Client: My target is a MerR family transcriptional regulator from Myxococcia, and the site is a mostly helical surface of hydrophobic and charged residues.

The target sequence is: MSRRVRITEVLTFLGVDRGELLESLREEGLFEADELPPEEAEELRVAAVLMQDLGVNAAGVEVVLRLRRRLMLLQGAAEEALRRRALDERGPRRR

The starting nanobody is: DVQLQASGGGSVQAGGSLRLSCVASQNIANFLLLGWYRQVPGSQRERVALIFDGLIIYAGSVEGRFTISRDNAKNSIYLQMNNLKPEDSAVYYCRAVSESYYWGQGTQVTVSS

Predicted structure:
């Protein structure tokens, strides 16, 4: 169902020197496949910005991506909890 | 294609203020990166201020003097530059990243003693 994106296309659209950046990430075990599902393509875009614009090394990218994933999970759980409370305030017997 | 149009540069005495604007041709609400870079001739472009994945990050040399902001309704980002110094003189560029990268045309800032 999800469309896959080629790694080289993502890096080309970002204007990054794909050789050095991608090699560094792969030395850390990141982005080893040549095609990525959309959610991993977004992570590659985050990684590229971290390295090129902010000077983060590949090990730091791994840490940031792990923390980012946890934050997204927690935000999703918090949003669901707030949605449940809104339903409870309306009452179970309303039309 | 996103197009970025930067404006607001000019000449000012040291200690003065300027406000840069950058208008995007498309909605910017979900962009991964929005920000400002600057370049002095013969040097690499350097980071000034970024909004990255919702976080605001400043170069140390401008922190406390510059403020980046955005107005999603106007598809715009701004750089308020206060207490300007001669070393802030440069061409300022806006940058945006989504699925692709975008640079705006530069706007010159000149700060005289």
């Amino acid at each position: 169902m999800s469309r896959r994106v080629r790694i080289t296309e993502v890096l080309t659209f970002l204007g990054v020197d794909r050789g050095e950046l991608l090699e560094s990430l792969r030395e850390e075990g990141l982005f080893e496949a040549d095609e990525l599902p959309p959610e991993e393509a977004e992570e590659l875009r985050v990684a590229a910005v971290l390295m090129q614009d902010l000077g983060v090394n590949a090990a730091g990218v791994e840490v940031v991506l792990r923390l980012r994933r946890r934050l997204m999970l927690l935000q999703g759980a918090a949003e669901e909890a707030l949605r449940r409370r809104a339903l409870d305030e309306r009452g179970p017997r309303r039309r | 294609d996103v197009q970025l149009q930067a404006s607001g540069g000019g000449s000012v005495q040291a200690g003065g203020s300027l406000r840069l604007s950058c208008v995007a041709s498309q909605n910017i609400a979900n962009f991964l990166l929005l920000g400002w870079y600057r370049q002095v001739p013969g040097s690499q472009r350097e980071r000034v201020a970024l909004i990255f994945d919702g976080l605001i990050i400043y170069a140390g040399s401008v922190e406390g003097r510059f403020t980046i902001s955005r107005d999603n309704a106007k598809n715009s980002i701004y750089l308020q530059m206060n207490n300007l110094k001669p070393e802030d003189s440069a061409v300022y560029y806006c940058r945006a990243v989504s699925e692709s990268y975008y640079w705006g045309q530069g706007t010159q800032v000149t700060v005289s003693s």

Consultant: All structures and binding changes here are computed rather than measured, reflecting how a prediction rates each mutant's interface.

Client: What does p.Ser98Val do in the binder's CDR3? The serine only grazes target Arg45.

Consultant: The modelled interaction gets much weaker, and the mutant cannot be placed reliably on the target. So light a contact does not explain this, though a branched side chain may disturb the loop.

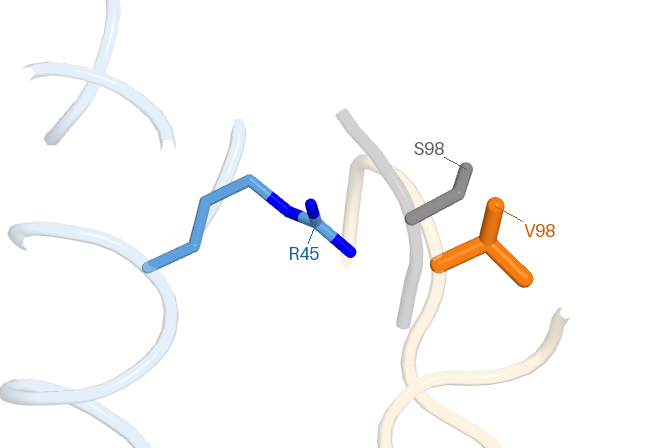
Replacement p.Ser98Val is shown with the old side chain gray, the new one orange and target Arg45 blue. Only one of the repeated predictions is pictured each time, with dashes for its possible hydrogen bonds; a bond that most other predictions lack is treated as absent in the text.

Client: And p.Leu50Gln in CDR2, where the leucine brushes target Leu54?

Consultant: That weakens the modelled interaction. Glutamine still brushes Leu54, but binder Arg47 loses its hydrogen bond to the backbone of target Asp53. A polar group here may unsettle its neighbors.

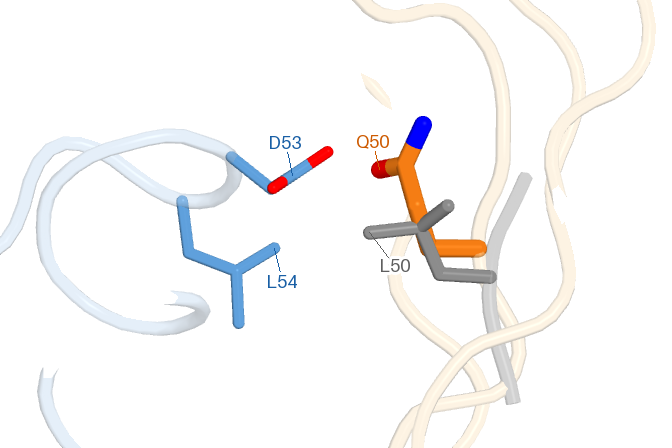
Replacement p.Leu50Gln appears with target Asp53 and Leu54.

Client: In CDR1, Leu33 lightly contacts target Val49 and Asp53. What about p.Leu33Val?

Consultant: Predicted binding is about the same, so the parent sequence, meaning the best design so far, stays. Valine rests against Val49, while binder Leu32 loses that contact and binder Tyr101 loses its backbone hydrogen bond with target Phe13.

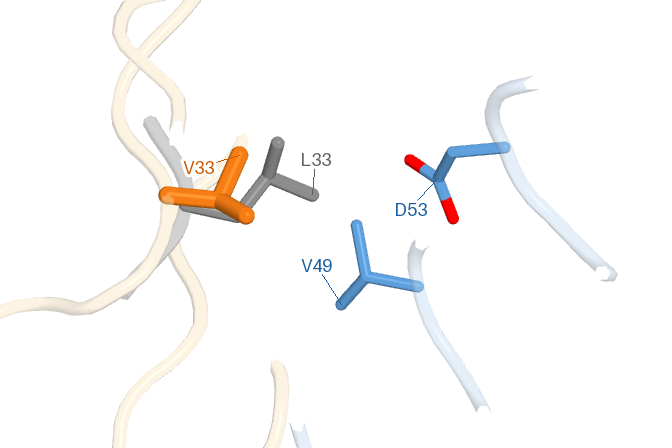
Replacement p.Leu33Val appears with target Val49 and Asp53.

Client: Phe52 in CDR2 lies against target Val49, Leu50 and Leu54. How does p.Phe52Gly fare?

Consultant: The modelled interaction becomes far weaker, with no dependable binding arrangement. Glycine has no side chain, so it probably leaves that hydrophobic patch uncovered.

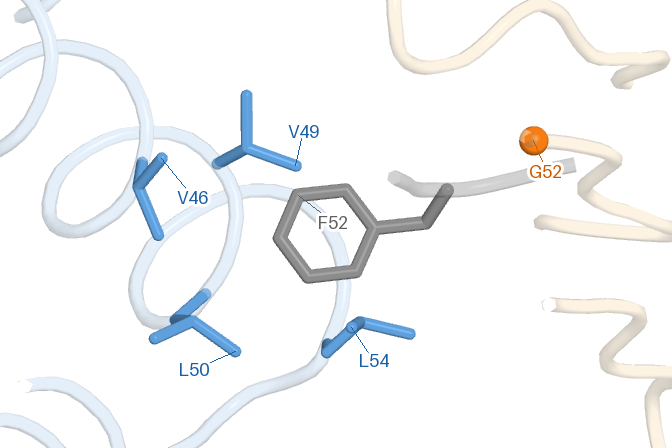
Replacement p.Phe52Gly is laid onto the parent's pose with target Val46, Val49, Leu50 and Leu54.

Client: What about p.Leu32Gln? This CDR1 leucine sits against target Arg45, Val46 and Val49.

Consultant: The modelled interaction gets weaker. Glutamine only skims target Glu42 and Val46, and although binder Phe52 gains contact with Val46, binder Arg47 loses its hydrogen bond. An amide likely suits the two valines less well than a hydrocarbon does.

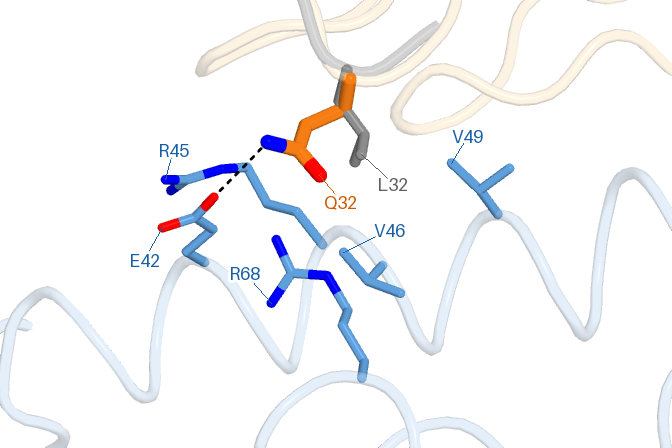
Replacement p.Leu32Gln appears with target Glu42, Arg45, Val46 and Val49.

Client: The binder's own Asp53, in CDR2, forms a salt bridge with target Arg68. What happens with p.Asp53Glu?

Consultant: The modelled interaction gets stronger, and this mutant becomes the parent sequence. Glutamate keeps the salt bridge and also lies against Arg68. Its extra methylene may give a better fit, despite bringing a like charge near target Glu42.

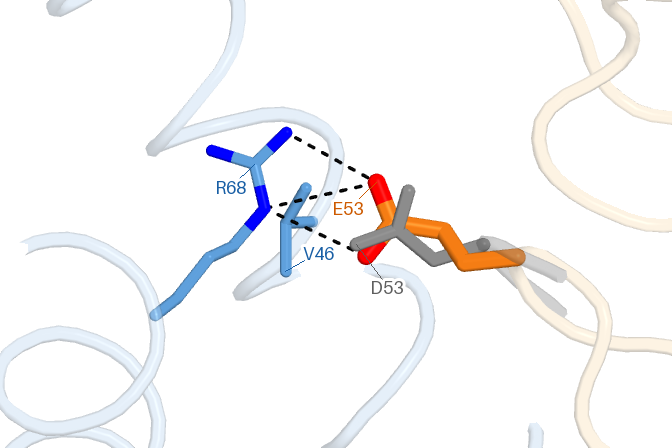
Replacement p.Asp53Glu appears with target Val46 and Arg68.

Client: On that parent, what about p.Leu32Ile, at the leucine touching target Arg45, Val46 and Val49?

Consultant: It strengthens the modelled interaction and is carried forward. Isoleucine keeps those contacts, and binder Phe52 now reaches Val46. Unlike glutamine, it preserves the hydrophobic character, and its branching may fit this surface better than leucine's.

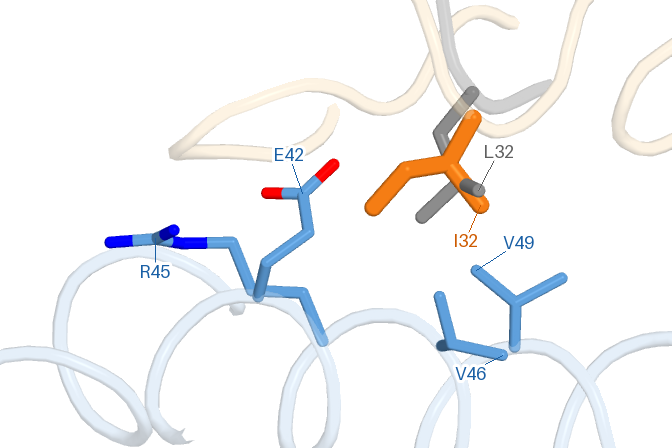
Replacement p.Leu32Ile appears with target Glu42, Arg45, Val46 and Val49.

Client: Ile57 in CDR2 rests on target Leu54. What does p.Ile57Met do?

Consultant: The modelled interaction is essentially unchanged, so isoleucine stays. Methionine also rests on Leu54, suggesting that either hydrophobic shape serves.

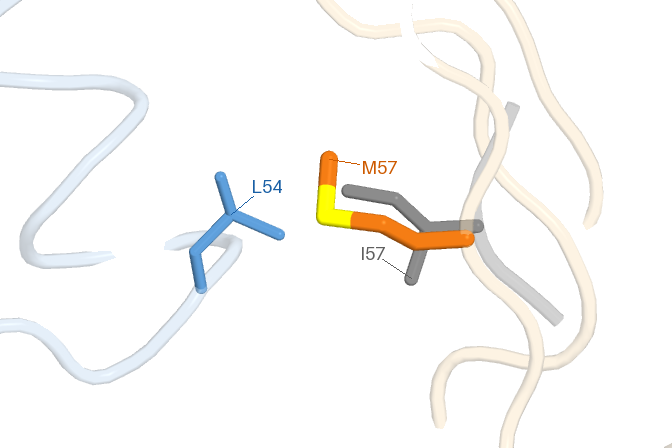
Replacement p.Ile57Met appears with target Leu54.

Client: And p.Phe52Leu? The binder's ring now covers target Val46, Val49, Leu50 and Leu54.

Consultant: Here the modelled interaction weakens. Leucine only grazes the last three, while binder Ile32 loses its packing against Val49, and binder Leu33 against target Asp53. Taken with the glycine mutant, this suggests the patch needs a large hydrophobic side chain.

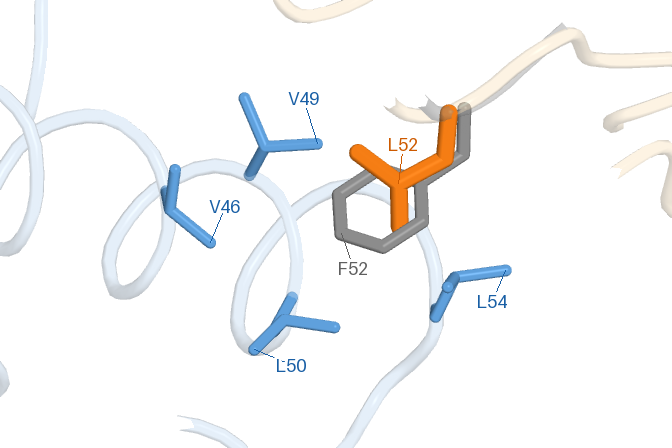
Replacement p.Phe52Leu appears with target Val46, Val49, Leu50 and Leu54.

Client: In CDR3, Arg95 forms a salt bridge with target Asp53, and Glu99 lies against target Arg45. What about p.Arg95Asn with p.Glu99Trp?

Consultant: Together they make the modelled interaction much weaker. Asn95 has no lasting target contact, while Trp99 still meets Arg45. Binder Tyr101 leaves target Gly15 and hydrogen bonds to Asp53. The lost salt bridge is a plausible cause, but neither replacement is tested alone.

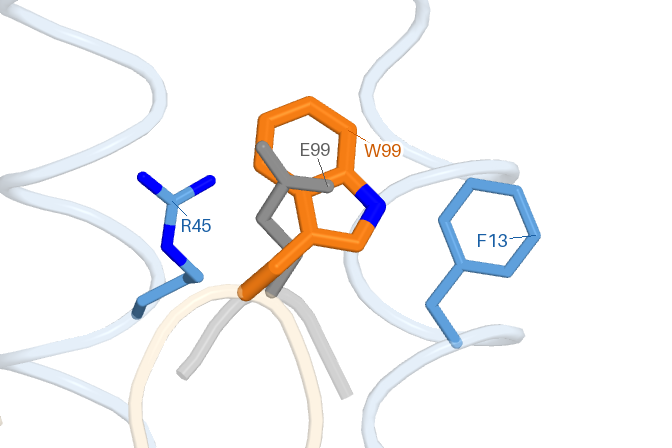
Replacement p.Glu99Trp appears with target Phe13 and Arg45.

Client: How about p.Glu99Pro with p.Tyr101Leu? The glutamate touches target Arg45, and the CDR3 tyrosine touches target Leu14 and Gly15.

Consultant: The modelled interaction weakens sharply. Pro99 merely brushes target Phe13, Leu14 and Arg45, while Leu101 contacts Leu14 and makes a backbone hydrogen bond with Phe13. Proline's rigidity may distort the loop, although the two effects cannot be separated.

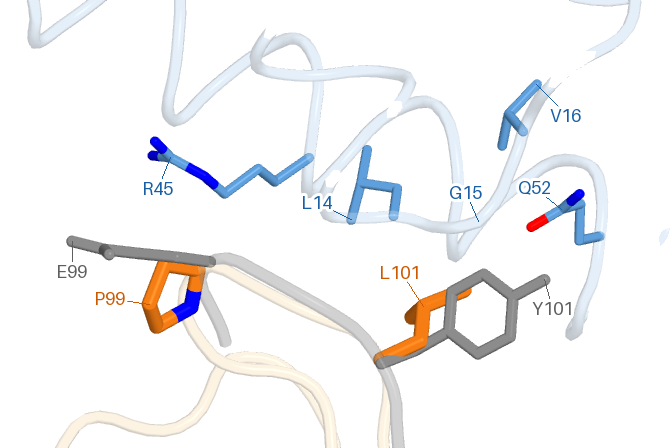
Replacements p.Glu99Pro and p.Tyr101Leu appear with target Leu14, Gly15 and Arg45.

Client: What of p.Glu53Ala with p.Tyr101Phe? The glutamate pairs with target Arg68, and the tyrosine meets target Leu14 and Gly15.

Consultant: This mutant's modelled interaction is far weaker. Ala53 makes no consistent contact, and Phe101 settles against target Leu14, Ala48, Val49 and Gln52. Losing the Arg68 salt bridge may be costly, but the shifted ring could also contribute.

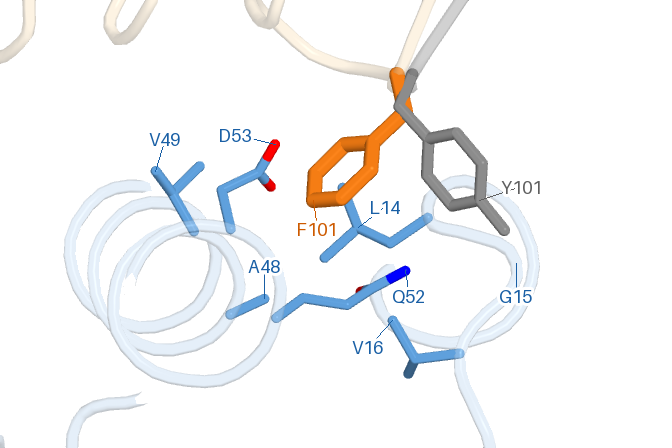
Replacement p.Tyr101Phe appears with target Leu14, Ala48, Val49 and Gln52.

Client: And p.Glu99Arg, reversing the binder's charge where it touches target Arg45?

Consultant: The modelled interaction holds about level, and the parent sequence stays. Arginine still lies against Arg45 despite their like charges, so this contact probably depends little on charge.

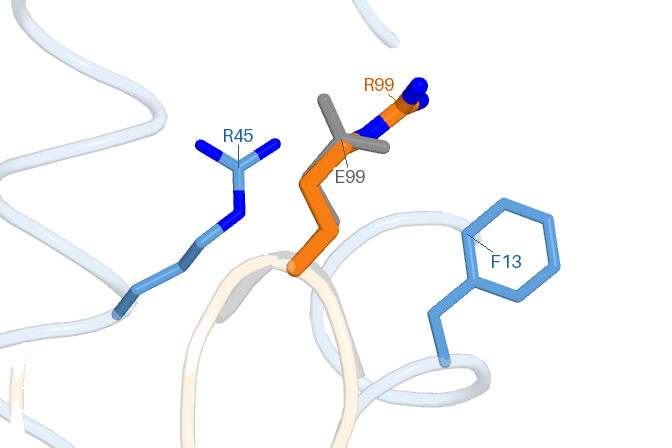
Replacement p.Glu99Arg appears with target Phe13 and Arg45.

Client: Binder Leu50 skims target Asp53 and Leu54, and binder Ser98 skims target Leu14 and Arg45. What do p.Leu50Phe and p.Ser98Ala do together?

Consultant: They weaken the modelled interaction. Phe50 sits more fully against Leu54 and Ala98 keeps the serine's light touches, so the contacts do not explain the loss.

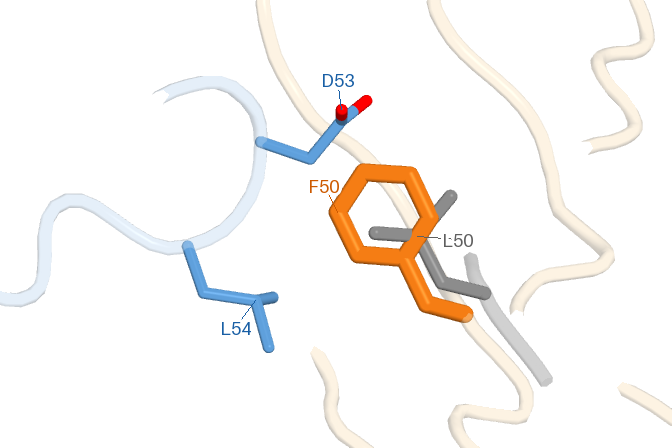
Replacement p.Leu50Phe appears with target Asp53 and Leu54.

Client: What about p.Leu33Trp with p.Tyr101Asn? The leucine now rests on target Val49 and Asp53, and the tyrosine on target Leu14 and Gly15.

Consultant: The modelled interaction gets much weaker, and no trustworthy pose emerges. Tryptophan may be too bulky where leucine and valine both fit, though the asparagine may share responsibility.

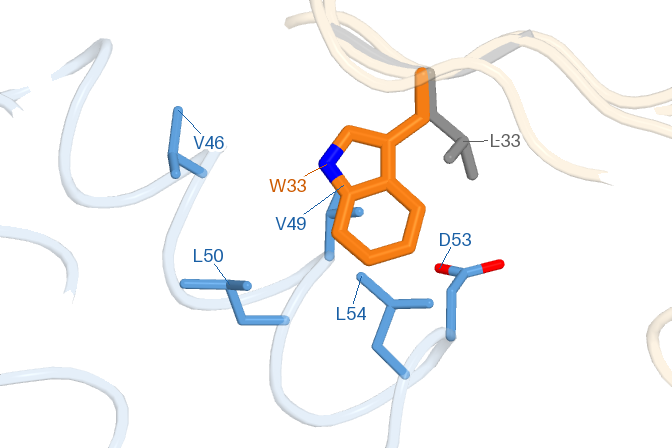
Replacement p.Leu33Trp is laid onto the parent's pose with target Val49, Asp53 and nearby residues.

Client: Val97 in CDR3 contacts target Val49. How does p.Val97His fare?

Consultant: The result is a weaker modelled interaction. Histidine reaches target Leu14, Arg45 and Val49, while binder Tyr101 leaves target Gly15 and hydrogen bonds to the backbone of target Ala48 and Val49. The larger, more polar ring may rearrange the loop unfavorably despite the added contacts.

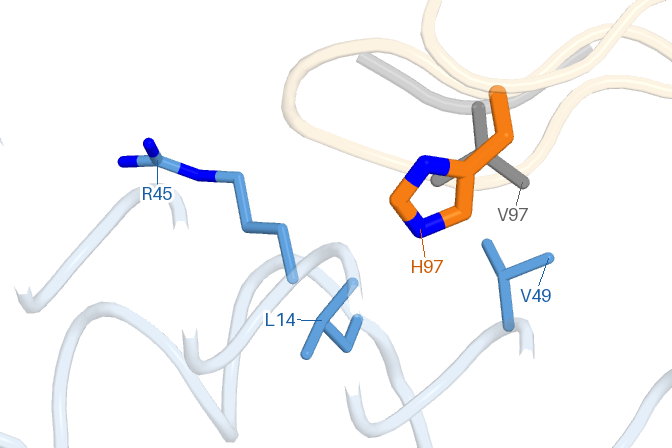
Replacement p.Val97His appears with target Leu14, Arg45 and Val49.

Client: And p.Ser100His with p.Tyr101Ala? The CDR3 serine touches target Phe13 and hydrogen bonds to its backbone, and the tyrosine touches target Leu14 and Gly15.

Consultant: The modelled interaction gets stronger, and both replacements are kept. His100 lies against Phe13 without the serine's hydrogen bond. Ala101 touches Leu14 and makes a backbone hydrogen bond with Phe13, as the tyrosine does in the starting design. The pair may seat the loop better, but neither can be credited alone.

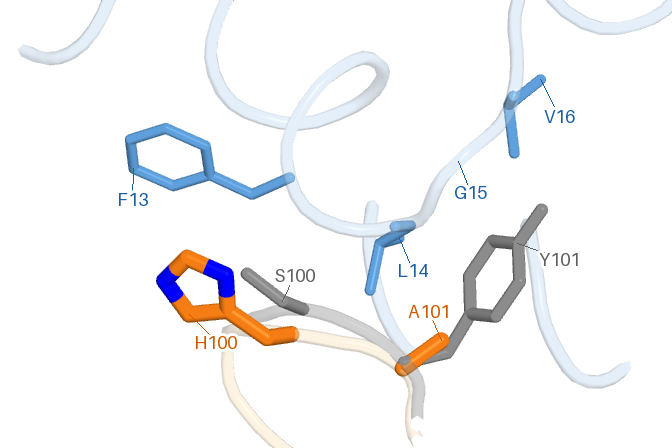
Replacements p.Ser100His and p.Tyr101Ala appear with target Phe13, Leu14, Gly15 and Val16.

Client: Which design is best overall?

Consultant: The one carrying p.Leu32Ile, p.Asp53Glu, p.Ser100His and p.Tyr101Ala. Its modelled interaction is far stronger than the starting design's, and its interface is predicted with confidence.

Its sequence is: DVQLQASGGGSVQAGGSLRLSCVASQNIANFILLGWYRQVPGSQRERVALIFEGLIIYAGSVEGRFTISRDNAKNSIYLQMNNLKPEDSAVYYCRAVSEHAYWGQGTQVTVSS

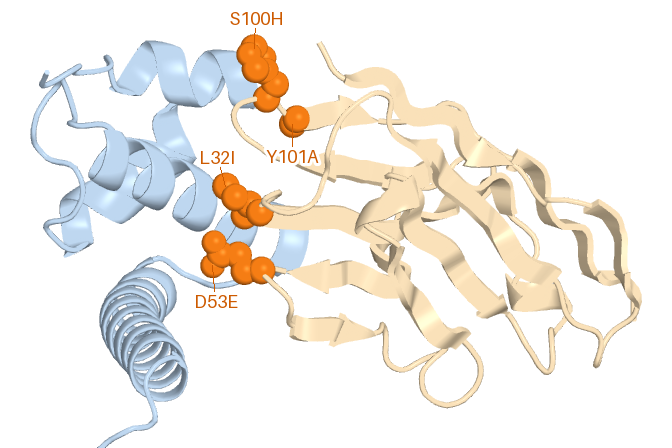
The final complex shows the target pale blue, the binder pale orange and the replaced side chains as orange spheres.

Client: So what does this target want from a binder?

Consultant: The predictions favor hydrophobic cover for target Val46, Val49, Leu50 and Leu54, supplied by the binder's aromatic Phe52 and aliphatic Ile32, Leu33, Ile57 and Val97. Around that patch they favor polar partners: binder Glu53 for target Arg68, and binder Arg95 with framework Tyr37 and Arg47 for target Asp53. In CDR3, His100 paired with a small Ala101 suits target Phe13 and Leu14, while position 99 accepts either charge.

They disfavor shrinking binder Phe52, or placing glutamine at binder position 32 or 50, histidine at 97 or valine at 98. Removing either salt bridge, or introducing proline at 99 or tryptophan at 33, also looks risky, though that evidence comes only from paired replacements.